Designing a minibinder against Streptomyces MutT

The target is the DNA mismatch repair protein MutT from Streptomyces, or possibly one domain of it.

Target sequence: MTTAPQHPEHERPERAVPQPNAVVGVGLIVIGSDGRILLGQAHDGRWELPGGKVDPGESFEQAAVRELAEETDLRADPASVRVLAVQLDADPGTTRLTAAAVTERAEGTPAVTEPHKIAGWEWFAPDRIPAALYAPSAAVLRHWRPDLTALPDVPSYDYPTAT

Starting binder sequence: GSSSAQNEALVRALRQAIVVLRENYRARVERIQRDWRRGEGLDLDEDELDDLLDALAELNAEQVRQIEDQLAARQ

The two are predicted to dock like this:
């Protein structure tokens, strides 16, 4: 048996940083004064909510506001953000936790700040949300409005939210 | 539902996420150690294995703390 003794004795993995056990993110429903919500269209034609990964030291609310500003130039106070639910995919390899968040108080006009990712931002009435929606965004929207018939079906994940 | 019931469910989901994070971390460490003892998986010497396990412990602690901070904001 030669497996362990065959390592170079003085070699160390340089700066190898393993992948974390989890991805922690947030999706943000921005509700305008007329009750419409903001979606961005990816270049493949699908629609998604603003959002992204939560940075170290951030709350879900802070991450939602930071991602909103980075992606759309809209501004919101983290105090105006409500977290409705979290959903967690308990996969043995990588755990994915996504907070579903909503704000009714964003200011400004949405801009395309990352044109390589998003072709445009548009406002939709809840009953006219497009069917071509990324599954994570649809799951977040269902926490907000489980009664909406236009949302695509998305399988539930391991963590049920409160009824 | 009431905002209190919704908050209680959110707190329960966050606590369950911590449990899952810890269980997945433990399982990952056990798998790495088992594979290394069998001469399978990563081609590491003992010092490299120790460094990897230390890095995993730090990552797990940081992510658990991140979720604990979310809990604190809601209690």
């Amino acid at each position: 048996m030669t497996t362990a003794p065959q390592h170079p004795e003085h070699e160390r993995p340089e700066r190898a940083v393993p992948q974390p056990n989890a991805v922690v993110g947030v999706g943000l429903i921005v509700i305008g004064s007329d009750g419409r919500i903001l979606l961005g269209q990816a270049h493949d034609g699908r629609w998604e909510l603003p959002g992204g990964k939560v940075d170290p030291g951030e709350s879900f609310e802070q991450a939602a506001v930071r991602e909103l500003a980075e992606e759309t130039d809209l501004r919101a106070d983290p105090a105006s953000v409500r977290v409705l639910a979290v959903q967690l995919d308990a996969d043995p390899g990588t755990t994915r936790l996504t907070a579903a968040a909503v704000t009714e108080r964003a200011e400004g006009t949405p801009a395309v700040t990352e044109p390589h990712k998003i072709a445009g931002w548009e406002w939709f009435a809840p009953d006219r949300i497009p069917a071509a929606l990324y599954a994570p965004s649809a799951a977040v929207l269902r926490h907000w409005r489980p009664d909406l018939t236009a949302l695509p079906d998305v399988p539930s994940y391991d963590y049920p939210t409160a009824t | 539902g009431s905002s209190s019931a919704q908050n209680e469910a959110l707190v329960r989901a966050l606590r369950q996420a911590i449990v899952v994070l810890r269980e997945n971390y433990r399982a990952r460490v056990e798998r790495i150690q088992r594979d290394w003892r069998r001469g399978e998986g990563l081609d590491l010497d003992e010092d490299e294995l120790d460094d990897l396990l230390d890095a995993l412990a730090e990552l797990n602690a940081e992510q658990v703390r991140q979720i604990e901070d979310q809990l604190a904001a809601r209690q």

All structures, and all verdicts on whether a swap helps, harms or preserves binding, are computed rather than measured.

The first variant makes the swaps L14→F, N24→I and R28→S in helix 1 of the starting binder, our initial reference. Predicted affinity decreases sharply. In the reference, L14 rests against target F60 and V86, N24 hydrogen-bonds to target T95, and R28 to target N21 and the Q19 backbone. The variant cannot be placed reliably on the target, so its contacts offer no explanation. The reference stays, as it does whenever a variant fails to beat it.

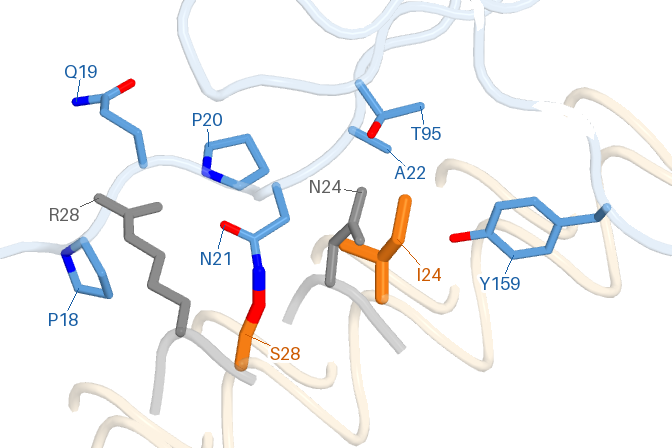
N24→I and R28→S near target Q19, N21 and T95, with old side chains gray, new ones orange and target residues blue. Throughout, dashed lines are the polar contacts of just the one model drawn; the description keeps to bonds found in a majority of the models.

With S2→N, L52→Y and A55→E, the modelled interface improves, and this variant becomes the reference. Near the binder's N-terminus, N2 now meets target R82 and hydrogen-bonds to the V83 backbone. On helix 2, the larger Y52 covers target loop residues A16, V17 and P18, where leucine reached only P18. E55 keeps alanine's contact with target P18 and adds a salt bridge to R15. Any of these gains could contribute.

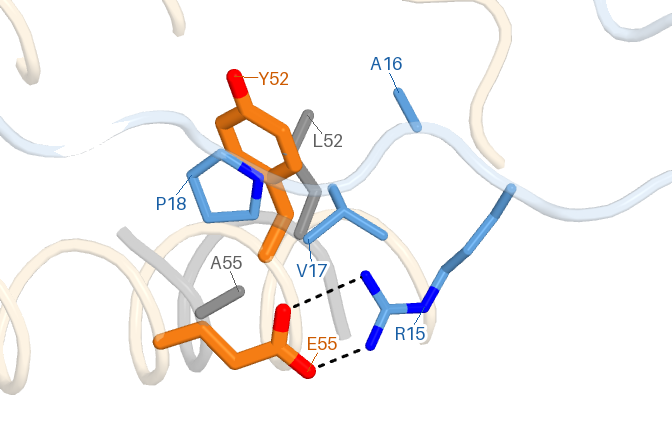
L52→Y and A55→E beside target R15, A16, V17 and P18.

Combining L14→Y, N24→L and E48→S makes the modelled interaction much weaker. Y14 keeps target F60 but loses V86, L24 touches target T95 without the hydrogen bond, and the short S48 hardly reaches target R15. A bulky tyrosine with its hydroxyl may fit the hydrophobic patch poorly, though the swaps cannot be separated.

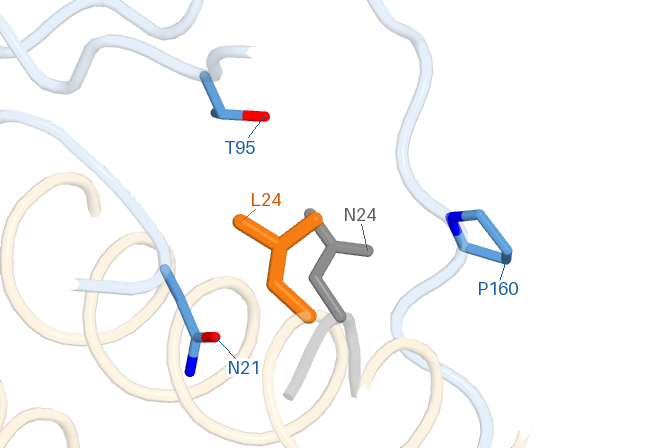
N24→L near target N21, T95 and P160.

The swaps N2→Q, L59→H and N60→Q leave predicted affinity about the same. Q2 preserves the hydrogen bond to the target's V83 backbone but leaves R82. In helix 2, H59 retains target P20 and loses P18, while either amide at position 60 only grazes target N21. These small losses appear tolerable.

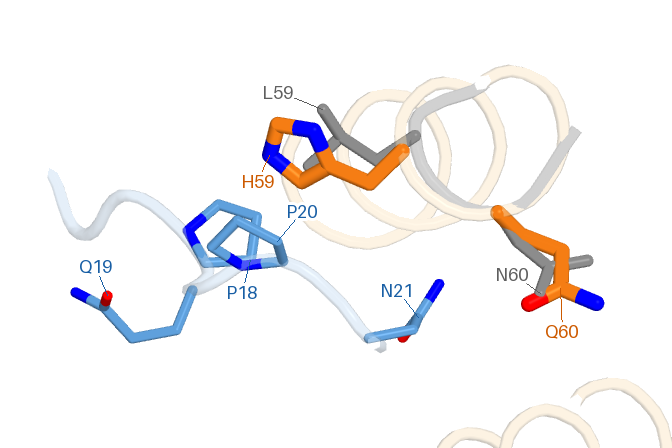
L59→H and N60→Q along the target loop from P18 to N21.

Next come Q16→I, Y25→S and Q70→I, and the modelled interaction holds steady. I16 sits more closely against target Y159, and S25 replaces ring packing against target N21 with a hydrogen bond. I70 still touches target F60, but its side chain cannot make glutamine's hydrogen bonds to the E58 and F60 backbone. Gains may offset losses, although the binder also shifts position, which blurs the comparison.

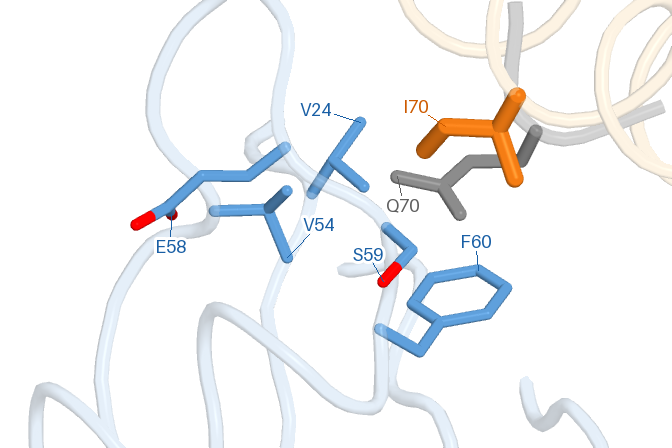
Q70→I near target E58, S59 and F60.

Together, L59→D, Q70→K and R74→P are predicted to impair binding severely. D59 exchanges target P18 for a hydrogen bond to the N21 backbone. K70 still bonds to the backbone of target E58, but no longer to that of F60. P74 abolishes the salt bridge with target E61, and since proline lacks a backbone NH, it may also disturb the end of helix 2.

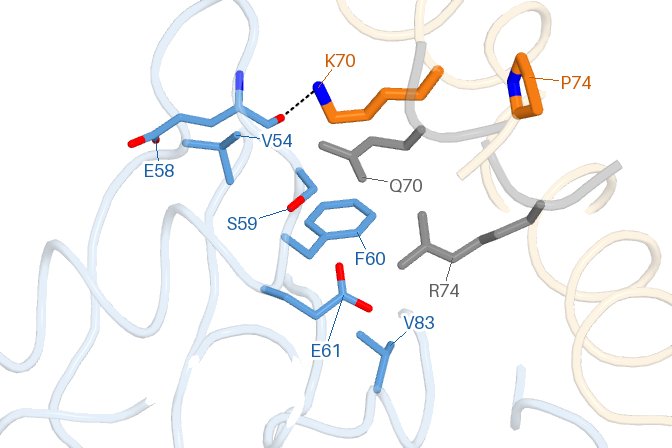
Q70→K and R74→P near target E58, F60 and E61.

For L10→I, A17→G and A73→R, predicted affinity increases, and all three enter the reference. I10 stays against target strand residues V83 and A85 but gives up V86, which binder A13 now contacts. G17, like the alanine, only brushes target L88 and L97, while binder L14 gains contact with L97. The long R73 reaches target S59 and the G57 backbone, where alanine had no stable partner. Repacking along helix 1, the added hydrogen bond, or both may be responsible.

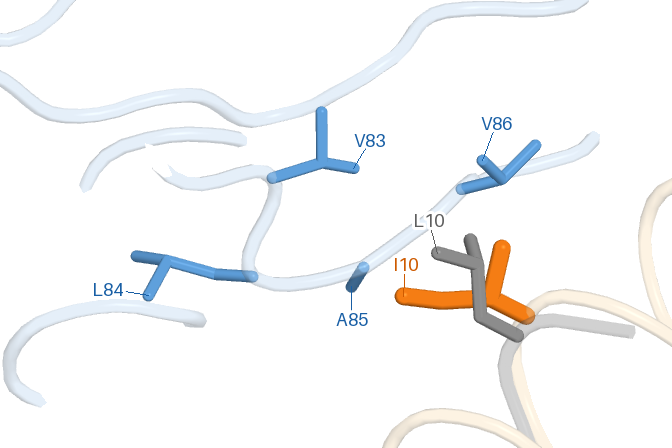
L10→I against the target strand from V83 to V86.

A variant carrying Y25→F, L42→M and Q70→F shows no clear change in predicted binding. F25 loosens the contact with target N21, and binder loop position 42 remains marginal to target A16. F70 trades hydrogen bonds to the target backbone for hydrophobic contact with V24, V54 and F60, which may be a roughly even exchange.

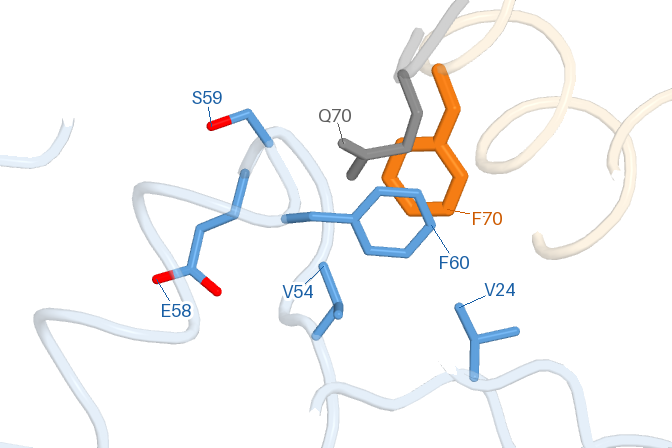
Q70→F among target V24, V54 and F60.

The modelled interface is about as good after N7→I, L59→D and Q63→A. Position 7 has no lasting target contact either way. A63 gives up hydrogen bonds to the backbone of target N21 and A22, but binder D59 and N60 each form one with N21, perhaps compensating. D59 is tolerated here, suggesting that the earlier severe loss owed more to K70 or P74.

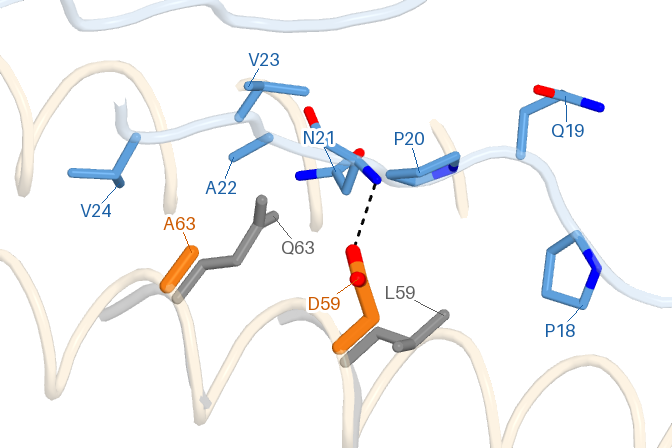
Q63→A and L59→D near target P20, N21 and A22.

Introducing L21→F, Q63→I and R74→K leaves predicted affinity essentially level. Binder F21 reaches target A22, T95 and L97, whereas leucine lay against target N21. I63 retains contact with target A22 without glutamine's hydrogen bonds. K74 preserves the salt bridge to target E61, so either positive side chain seems to serve.

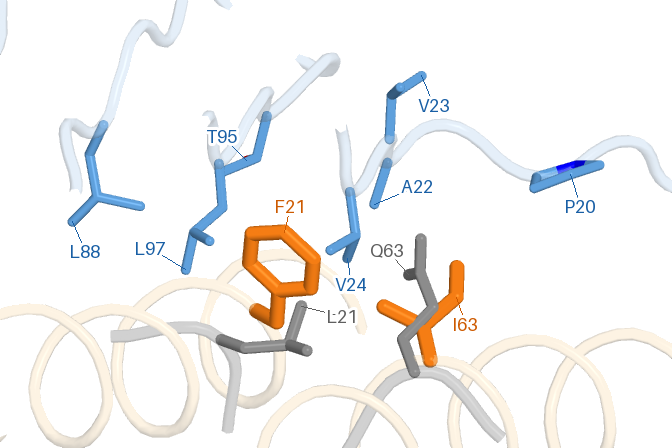
L21→F and Q63→I near target A22, T95 and L97.

With Q16→F, Y25→G and L42→Y, the modelled interaction is much as before. F16 extends from target L88 to the aromatic Y157 and Y159, G25 nearly loses target N21, and Y42 finds no consistent partner. Either the ring at binder position 25 matters little, or the new aromatic contacts make up for it.

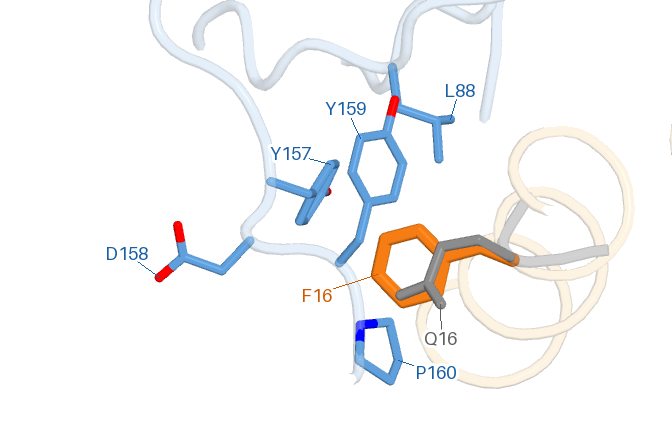
Q16→F beside target L88, Y157 and Y159.

When N2→D, L21→W and Y52→L are combined, the modelled interface deteriorates. D2 lets go of target R82 and V83, despite a charge that might attract arginine. L52 retreats to target P18, leaving A16 and V17. W21 spreads across target A22, V23, V24 and T95, but its bulk apparently either fails to repay those losses or adds a cost of its own.

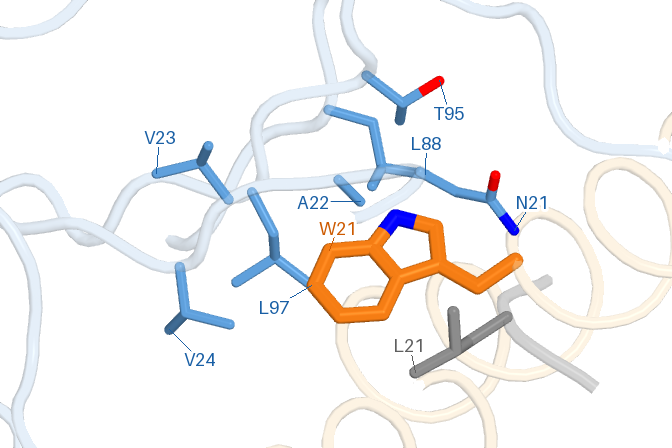
L21→W near target A22, V23, V24 and T95.

The set E23→A, Q63→A and Q66→I is predicted to preserve binding. E23 was only at the fringe of target A162, and A63 again sheds its hydrogen bonds. In helix 2, I66 replaces bonds to the backbone of target V54 and D55 with packing against those residues and P56, keeping V24. Nonpolar contact seems an adequate substitute here.

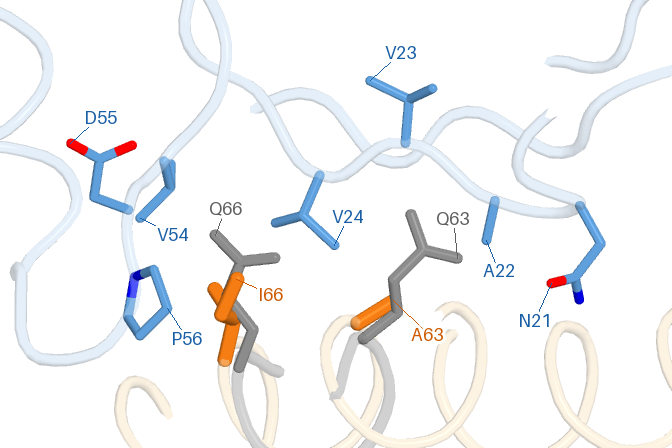
Q66→I and Q63→A near target A22, V24, V54, D55 and P56.

Another variant brings L21→I, Q63→A and Q70→N. The modelled interaction gets stronger, making this the reference. Binder I21 lies against target A22 and T95, and its backbone hydrogen-bonds to target N21. N70 keeps the bonds to the backbone of target E58 and F60 with a shorter side chain, which may cost less to immobilize. Since A63 has appeared in neutral variants, I21 and N70 are likelier contributors, though neither is isolated.

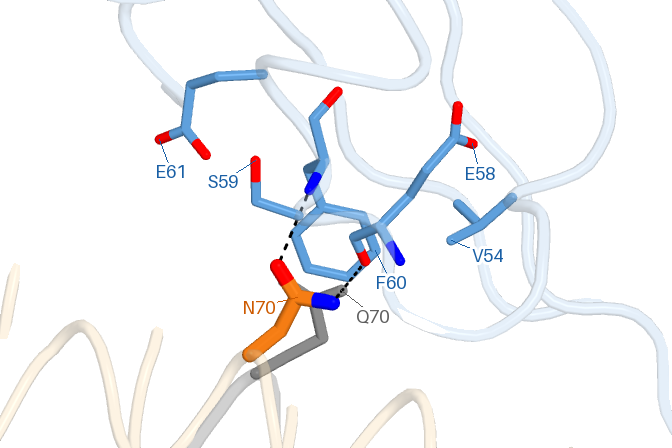
Q70→N beside target E58, S59 and F60.

After L14→K, N24→G and A63→L, predicted affinity decreases steeply. K14 brings a charge to target F60 and V86 and loses L97. G24 drops the hydrogen bond to target T95 and may loosen helix 1, while L63 adds packing against target A22 and V24. A charge on a hydrophobic patch is a plausible cause, but glycine could share the blame.

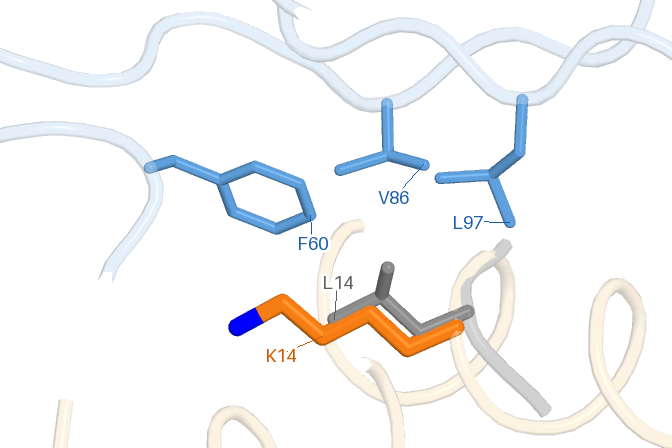
L14→K among target F60, V86 and L97.

The swaps I10→L, I21→L and N70→Q restore starting residues, and the modelled interaction gets weaker. L10 loses target L84, and L21 keeps target A22 but loses T95 and the hydrogen bond to target N21. Q70 has the same partners as N70, so the contacts reveal no difference there. The result supports the reference's three residues as a group.

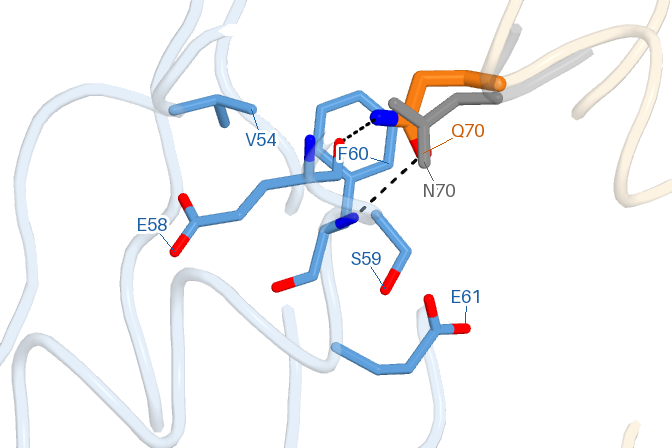
N70→Q beside target E58, S59 and F60.

With N24→F, L59→A and Q66→V, predicted binding is about unchanged. F24 trades the hydrogen bond with target T95 for contact with Y159, A59 leaves target P20, and V66 rests against target V24 and V54 without a hydrogen bond. N24 is thus replaceable, at least by phenylalanine. This points toward position 14 in the large losses where both positions changed.

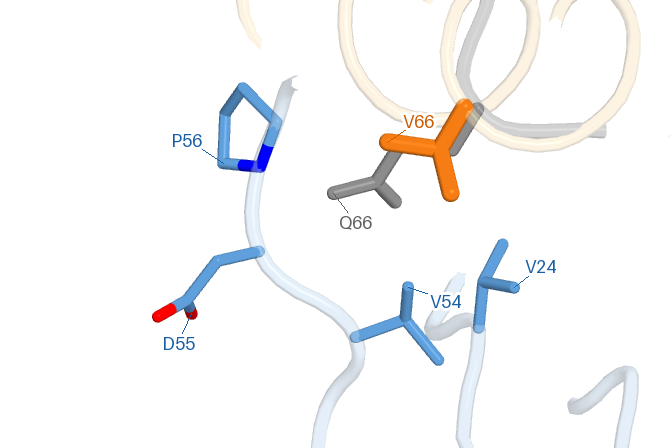
Q66→V near target V24, V54, D55 and P56.

The best design overall is the standing reference, which carries S2→N, L10→I, A17→G, L21→I, L52→Y, A55→E, Q63→A, Q70→N and A73→R. Its modelled interface is far better than that of the start and is predicted with confidence.

Final binder sequence: GNSSAQNEAIVRALRQGIVVIRENYRARVERIQRDWRRGEGLDLDEDELDDYLDELAELNAEAVRQIEDNLARRQ

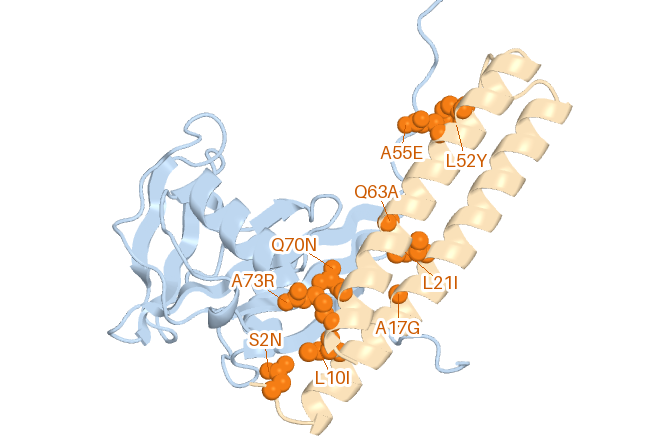
The final complex, with the target pale blue, the binder pale orange and side chains that differ from the start as orange spheres.

Because the swaps come in groups, what this target wants at each position remains an inference. On helix 1, the predictions favor medium-sized aliphatic side chains: I10 against the target strand from V83 to A85, L14 on target F60, V86 and L97, and I21 against target A22 and T95. Ahead of that helix, they favor a neutral amide at position 2 to bond with the target's V83 backbone.

On helix 2, they favor an aromatic Y52 across target A16 to P18, an acidic E55 opposite target R15, a short amide at 70 for the backbone of target E58 and F60, a long R73 beside target S59, and a positive charge at 74 facing target E61. Binder positions 16, 25, 59, 63 and 66 accept varied chemistry, and added hydrophobic contact there brings no evident predicted gain. The predictions argue against aromatic or charged replacements for L14, proline at 74, and the combination of aspartate at 2, tryptophan at 21 and leucine at 52.